The target is the toxin component of a gammaproteobacterial toxin-antitoxin system: MPTVMFPYKTLLFEWDTDKYEKVREKHGIAFEEACSVFFDIYEITYADSRFDEMRYVTIGMSDLARLLVIAWTQRNENIRLITAMKAEKSHEQRYRR

The starting binder is an antibody Fv: VH: QVQLVQSGAEVKKPGASVKVSCKASGYTFTSYDIHWVRQAPGQGLEWVGWIYPGEGETFYAQKFRGRVTMTRDTSISTAYMELSRLRSDDTAVYYCAREDFIRDVRTLDYWGRGTLVTVSS VL: QAVLTQPPSVSGAPGQRVTISCTGSSSNIGAGQPVHWYQQLPGTAPKLLIYGNNNRRSGVPDRFSGSKSGTSASLAITGLQAEDEADYYCQSKQLPTMSLVFGGGTQLTVL

The two are predicted to dock like this:
């Protein structure tokens, strides 16, 4: 199945299974963990205008106590995850402001 | 003392643009988000978006995307909101407000006095 | 069509207790997002009254209190005074983007 639908708390997530496996190999982050970041009340989300489609970047703490950076887009009512990785120094500075 | 001093009232015709300023003092301008909130006459508060002056990041409410631009000049501690292609229903008082941590909660703790923008033919 | 629903008006006599409700959804208040309250006196900018559901801003009398339960929040004013006559707005954040959402406002009249 190329697309997974994943309900998490009050939100509905989706992702491409082939893309997810590549992200998992490269970054070691499960998209199931990435979903939890959206419920960090301290998360920061901003628009990424470098792309034709509207993309967002979310920086926040996961339920495994890791600071993550999530790239995503809106598909109808769903949050489509594109990639997830551990935060770097610049992301940590933004989050802790 | 934290202060946000806004530019004076503006009268514009439909189709024009307006640029409102918000000069901050009494704190480190680059460390706190500035939000813009508007209020049409007799109506409630409507969020327009925010800018982080430290790095210039912005986020705009969907309704204003494509028409609003938020910028800042860190050398004079001033945030700006520009709204283009004005129409009569853009008539409102436009507020800037600082978002701060108070006891680990982000909230809009200081507000400017507002800038009335009137759009009429 | 405010995202957060407040009654358009409430009233009370001096000395009485009034409450103002703020009803959200599972994607804002119900997702754990804090609720803040602002007071707007006629002709003035809004000012922060209650933050983080139940914390009074410095200088706010203890007759103002806030609470949150489920998808809703409430502002309570006891010992109602004439100077409490104002518009009151609740505010939270909407997932997934953390956009700010306001209630429609409640006009409080002191009889």
């Amino acid at each position: 199945m190329p697309t997974v639908m994943f309900p998490y708390k009050t939100l509905l997530f989706e992702w491409d299974t082939d893309k997810y496996e590549k992200v998992r190999e490269k970054h070691g982050i499960a998209f199931e963990e990435a979903c939890s970041v959206f419920f960090d009340i301290y998360e920061i989300t901003y628009a990424d205008s470098r792309f034709d489609e509207m993309r967002y970047v979310t920086i926040g703490m996961s339920d495994l106590a890791r600071l993550l950076v999530i790239a995503w887009t809106q598909r109808n009512e769903n949050i489509r995850l594109i990639t997830a990785m551990k935060a770097e120094k610049s992301h940590e500075q933004r989050y802790r402001r | 003392q934290v202060q946000l001093v806004q530019s004076g009232a503006e009268v514009k015709k439909p189709g024009a643009s307006v640029k409102v300023s918000c000069k901050a003092s009494g704190y480190t301008f680059t460390s706190y988000d500035i939000h813009w909130v508007r209020q049409a006459p007799g109506q409630g508060l409507e969020w327009v978006g925010w800018i982080y002056p430290g790095e210039g990041e912005t986020f705009y409410a969907q309704k204003f995307r494509g028409r609003v631009t938020m910028t800042r000049d860190t050398s004079i501690s001033t945030a700006y909101m520009e709204l283009s292609r004005l129409r009569s229903d853009d008539t409102a008082v436009y507020y800037c407000a600082r978002e701060d941590f108070i006891r680990d909660v982000r909230t809009l703790d200081y507000w400017g006095r507002g800038t009335l923008v009137t759009v009429s033919s | 069509q405010a995202v957060l629903t407040q009654p358009p008006s409430v009233s009370g006599a001096p000395g009485q207790r009034v409450t103002i409700s703020c009803t959200g959804s599972s994607s804002n208040i119900g997702a754990g997002q804090p609720v803040h309250w602002y007071q707007q006196l006629p002709g003035t900018a809004p000012k922060l009254l209650i933050y983080g559901n139940n914390n009074r801003r410095s200088g706010v009398p203890d007759r103002f209190s806030g609470s949150k339960s489920g998808t809703s929040a409430s502002l309570a004013i006891t010992g109602l005074q004439a100077e409490d006559e104002a518009d009151y707005y609740c505010q939270s954040k909407q997932l997934p983007t953390m956009s700010l959402v306001f209630g429609g406002g409640t006009q409080l009249t002191v009889l």

The target site combines nonpolar and aromatic residues, including L11, F38, F39, Y46, W72 and I79, with acidic E43 and E77 and basic R94 and R97. Antibody numbering is sequential along each chain. All structures and binding effects here are predicted by computation, not measured in a laboratory.

The first step, light-chain Q33N, shortens a glutamine that grazes target I41. Predicted affinity decreases, so the starting antibody remains the working design. Asparagine grazes I41 too, and contacts shift both ways elsewhere, leaving the decrease unexplained.

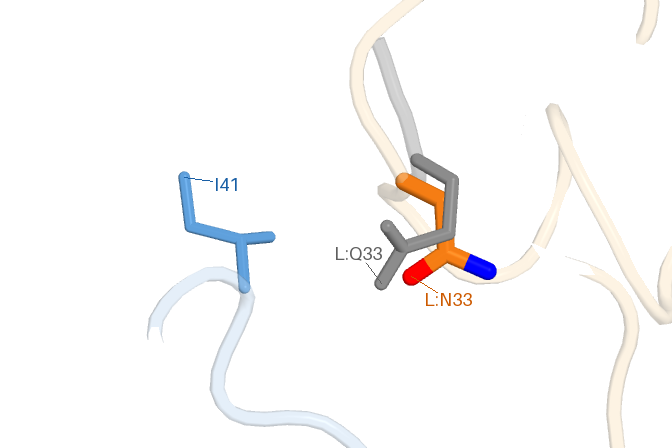
Light-chain Q33N beside target I41, with the old side chain gray, the new one orange and target residues blue. Only one of the repeated predictions is pictured each time, with dashes for its possible hydrogen bonds; the text follows the consensus of the predictions, so the two can differ.

Light-chain T97H replaces a threonine resting against target Y56 and W72. Predicted affinity is essentially unchanged, and threonine stays. Histidine keeps these contacts and hydrogen-bonds to target Q74, perhaps gaining only what it gives up in bonds to water.

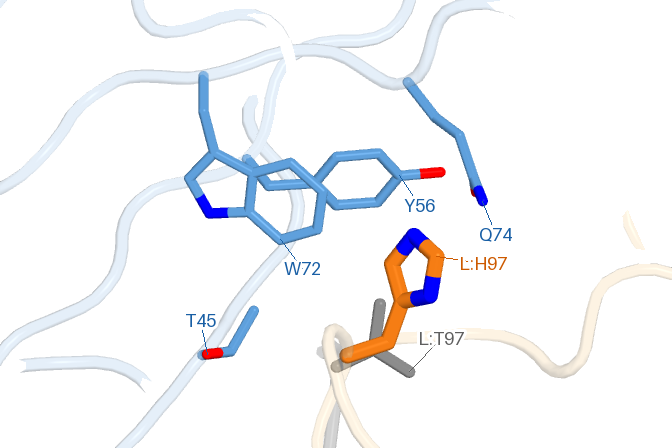
Light-chain T97H with target T45, Y56, W72 and Q74.

Heavy-chain E57Y exchanges a glutamate that forms a salt bridge with target R94. The substitution is predicted to boost binding and is kept. Tyrosine hydrogen-bonds to R94 and lies against both it and target Y46, probably burying more surface while preserving a polar link.

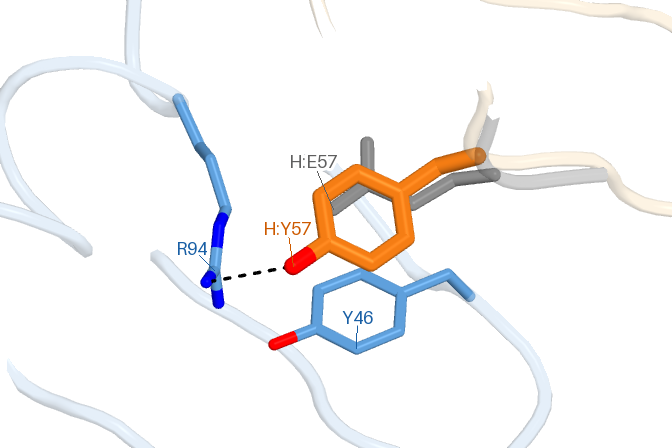
Heavy-chain E57Y with target Y46 and R94.

The next step combines heavy-chain S31D, Y57Q and T58I with light-chain P96R. On the target, the serine has no stable partner, the tyrosine engages Y46 and R94, the threonine skims Y46 and A47, and the proline meets F38, W72 and I79. The combination ranks better and becomes the working design.

Aspartate brushes target R97, glutamine retains the Y46 contact and R94 hydrogen bond, and isoleucine pairs backbone to backbone with A47. Arginine forms a salt bridge with target E77 and bonds through its backbone to Q74. Salt bridges also appear from heavy-chain D33 to target R94 and light-chain K93 to target E43. Better polar pairing may be responsible, though no substitution is isolated.

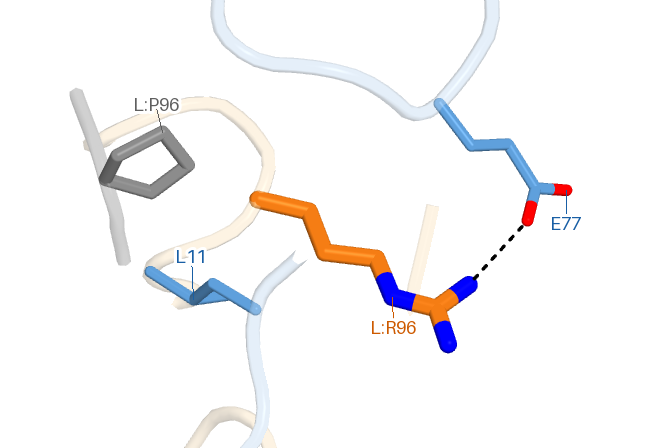
Light-chain P96R with target L11 and E77, the old binder overlaid on the new pose.

Heavy-chain Q57G removes the side chain touching target Y46 and R94. Predicted affinity is far lower, and glutamine stays. Glycine makes no lasting contact, suggesting that this position needs enough reach to engage those residues.

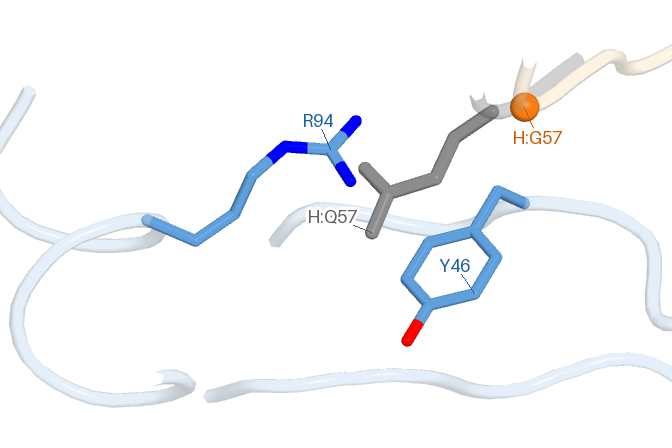
Heavy-chain Q57G with target Y46 and R94.

Heavy-chain Q57G is next joined by heavy-chain I58T and light-chain Q94H and R96P. Besides the links to target Y46 and R94, this involves isoleucine's backbone bond to A47 and arginine's bonds to Q74 and E77; light-chain Q94 has no stable partner. The variant ranks far worse and is dropped. The backbone bonds survive and proline meets target L11, but the E77 bridge disappears, glycine only grazes R94, and histidine contacts no target residue. The glycine alone could account for the decline.

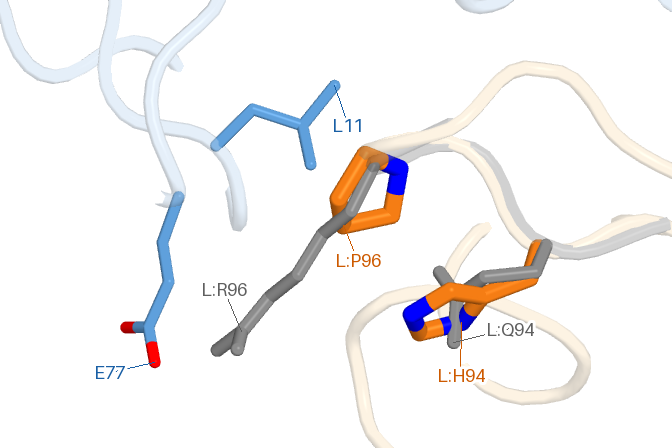
Light-chain R96P and Q94H with target L11 and E77.

Heavy-chain R106K comes with light-chain L95V, M98F and L100K. The arginine bonds to the backbone of target Y42 and touches I44. Light-chain L95 covers target L11 and F39, the methionine meets F38, E43, T45 and W72, and light-chain L100 has no lasting contact. Predicted affinity increases, and all four are carried forward.

Valine preserves leucine's contacts, while phenylalanine trades target E43 for I79, plausibly a better match to this largely hydrophobic patch. The heavy-chain lysine sits near the like charge of target R94, and the light-chain lysine remains unengaged. Their separate contributions are unknown.

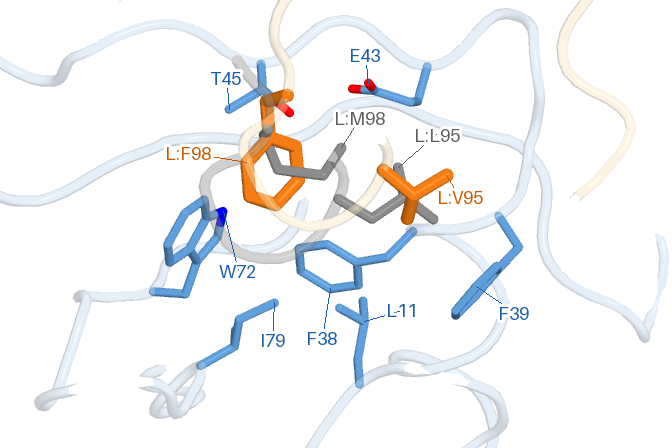
Light-chain M98F and L95V with target L11, F38, F39, E43, T45, W72 and I79.

Heavy-chain D31W accompanies light-chain S27H, Q33W and K93R. The old residues respectively graze target R97, brush T10, rest on I41 and pair with E43. The variant ranks about level and is not adopted. The heavy-chain tryptophan settles against target R97, histidine against T10, and the light-chain tryptophan against F39, D40 and I41, while arginine keeps the salt bridge. Broader contact brings no evident net benefit.

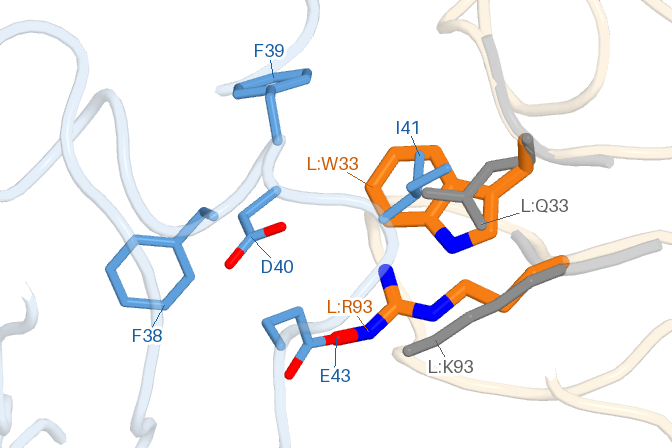
Light-chain Q33W and K93R with target F38, F39, D40, I41 and E43.

Heavy-chain D33A replaces the aspartate paired with target R94. It is predicted to diminish binding greatly and is discarded. Alanine has no stable target contact, so the missing charge pair is the likely cause.

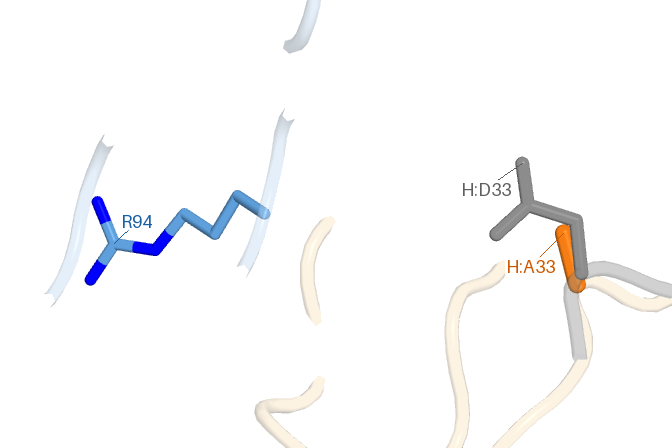
Heavy-chain D33A with target R94.

Another step joins heavy-chain D31S, Q57Y and F101W to light-chain Q33N. The old residues respectively skim target R97, engage Y46 and R94, lie against Y42 and R97, and touch I41. This set comes out behind in the prediction and is set aside. Tryptophan adds a hydrogen bond to the backbone of target R97, which serine still skims, but tyrosine lacks the R94 hydrogen bond here and asparagine loosens the I41 contact. Asparagine, unfavorable alone earlier, may contribute.

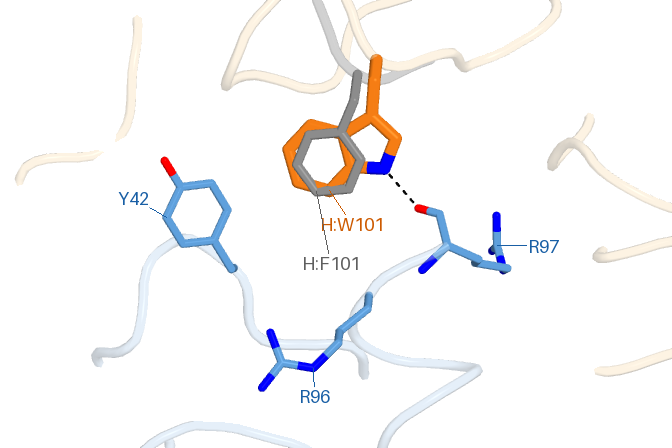
Heavy-chain F101W with target Y42, R96 and R97.

Light-chain K93P changes the lysine that bridges to target E43. Predicted affinity decreases sharply, so lysine stays. Proline offers no lasting contact; both the lost salt bridge and a constrained loop backbone could matter.

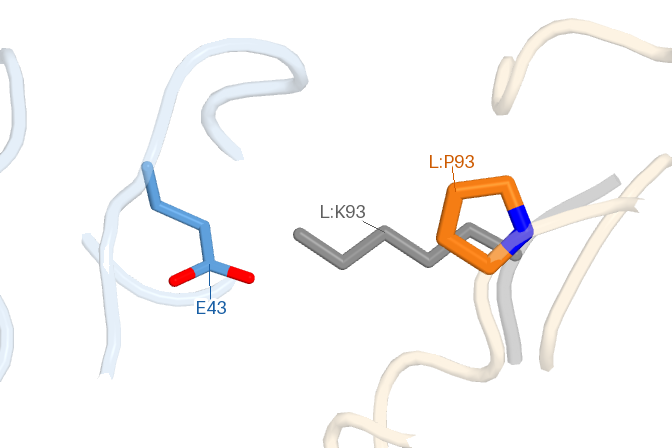
Light-chain K93P with target E43.

Heavy-chain Q57P and I58T are tried with light-chain Q33N and F98M. The heavy-chain pair engages target Y46, R94 and A47, while the light-chain pair touches I41 and the patch around W72. The result ranks far worse, and the working design stands. Proline keeps target Y46 without the R94 bond, threonine retains the A47 bond, asparagine only brushes I41, and methionine trades I79 for E43. Heavy-chain D33 and Y52 also shift from target R94 to R97, so the cost may be shared.

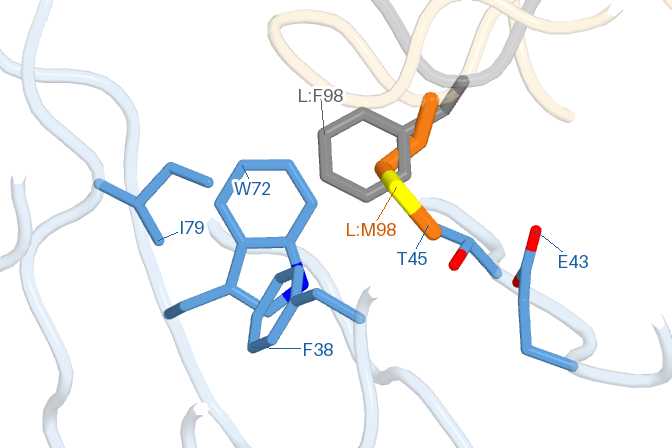
Light-chain F98M with target F38, E43, T45, W72 and I79.

Heavy-chain D31Y replaces an aspartate in glancing contact with target R97. Predicted affinity hardly moves, and aspartate stays. The ring lies more fully against R97, suggesting that extra contact here is worth little.

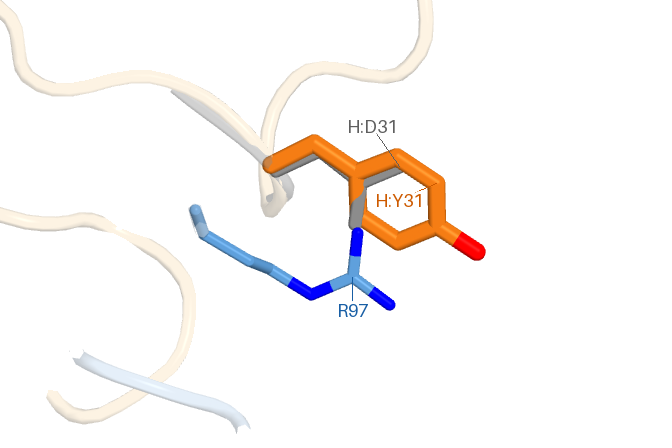
Heavy-chain D31Y with target R97.

Heavy-chain K106D reverses a positive charge near target R94. The variant comes out far behind in the prediction and is dropped. Aspartate merely grazes target I41 instead of pairing with R94. Heavy-chain F101 and D104 lose their hold on target Y42, and heavy-chain W50 leaves target I44. Another acid in this already acidic loop may disturb its shape.

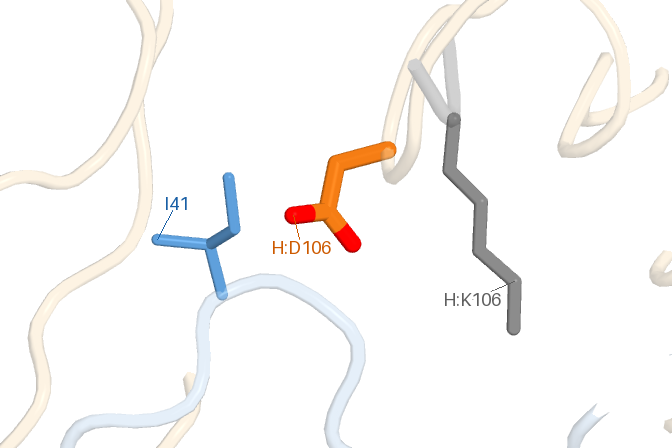
Heavy-chain K106D with target I41, the old binder overlaid on the new pose.

Heavy-chain D31S, Q57G and I58T are combined with light-chain V95L. The old residues respectively brush target R97, engage Y46 and R94, bond to A47, and cover L11 and F39. Predicted affinity is much lower, and none is kept. Threonine and leucine preserve their predecessors' contacts, but serine and glycine have no stable partners, and heavy-chain D33 loses target R94. Glycine is again the likeliest cause.

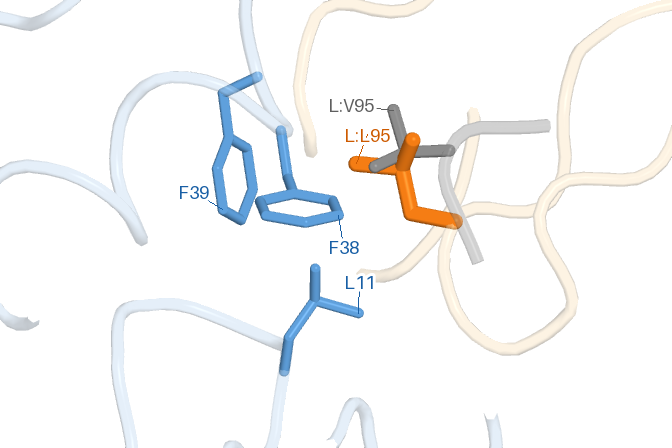
Light-chain V95L with target L11, F38 and F39.

Heavy-chain D31F and F59H come with light-chain G32S and F98Y. The aspartate and glycine skim target R97 and I41. Heavy-chain F59 lies against target T45, Y46 and Y56, and light-chain F98 against target F38, T45, W72 and I79. The set ranks far worse and is rejected. The glancing contacts persist, but histidine retains only target Y56, and tyrosine trades I79 for E43 while bonding to the F38 backbone. More polar rings may suit these surfaces poorly, although neither is tested alone.

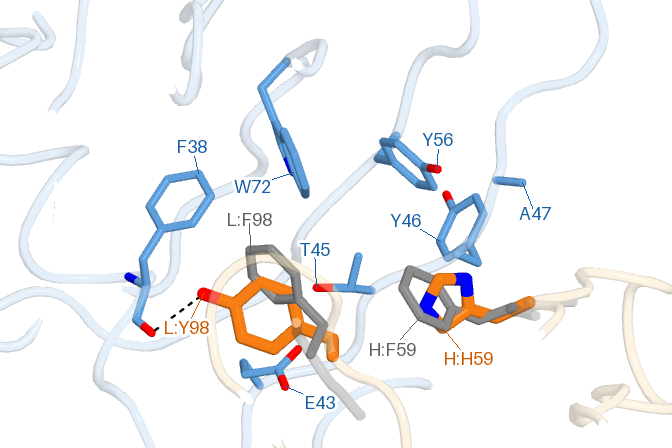
Light-chain F98Y and heavy-chain F59H with target F38, E43, T45, Y46, A47, Y56 and W72.

The best design emerges from the seventh step, carrying heavy-chain S31D, E57Q, T58I and R106K and light-chain L95V, P96R, M98F and L100K. Its interface is confidently modelled, and its predicted affinity is far higher than the starting antibody's: VH: QVQLVQSGAEVKKPGASVKVSCKASGYTFTDYDIHWVRQAPGQGLEWVGWIYPGEGQIFYAQKFRGRVTMTRDTSISTAYMELSRLRSDDTAVYYCAREDFIRDVKTLDYWGRGTLVTVSS VL: QAVLTQPPSVSGAPGQRVTISCTGSSSNIGAGQPVHWYQQLPGTAPKLLIYGNNNRRSGVPDRFSGSKSGTSASLAITGLQAEDEADYYCQSKQVRTFSKVFGGGTQLTVL

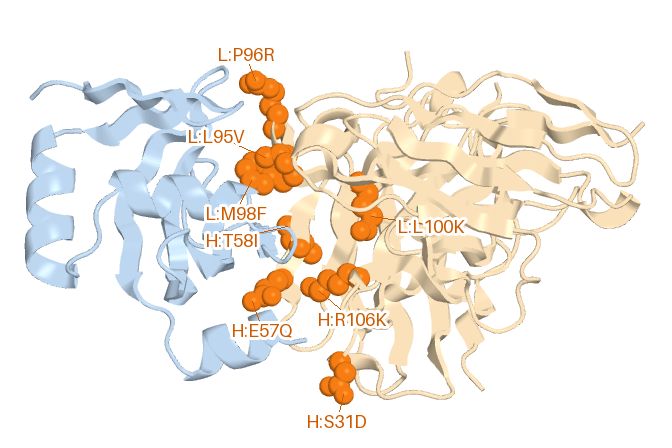
The final complex, with the target pale blue, the binder pale orange and side chains differing from the start as orange spheres.

The predictions favor an acid at heavy-chain 33 for target R94, a base at light-chain 93 for target E43, and a side chain at heavy-chain 57, such as glutamine, that reaches target Y46 while hydrogen-bonding to R94. With less certainty, because the evidence comes from combinations, they favor phenylalanine at heavy-chain 59 and light-chain 98 against the target's aromatic surfaces, an aliphatic residue at light-chain 95 and arginine at light-chain 96. They disfavor glycine at heavy-chain 57, aspartate at heavy-chain 106, proline at light-chain 93 and asparagine at light-chain 33, and show no clear reward for a large ring at heavy-chain 31.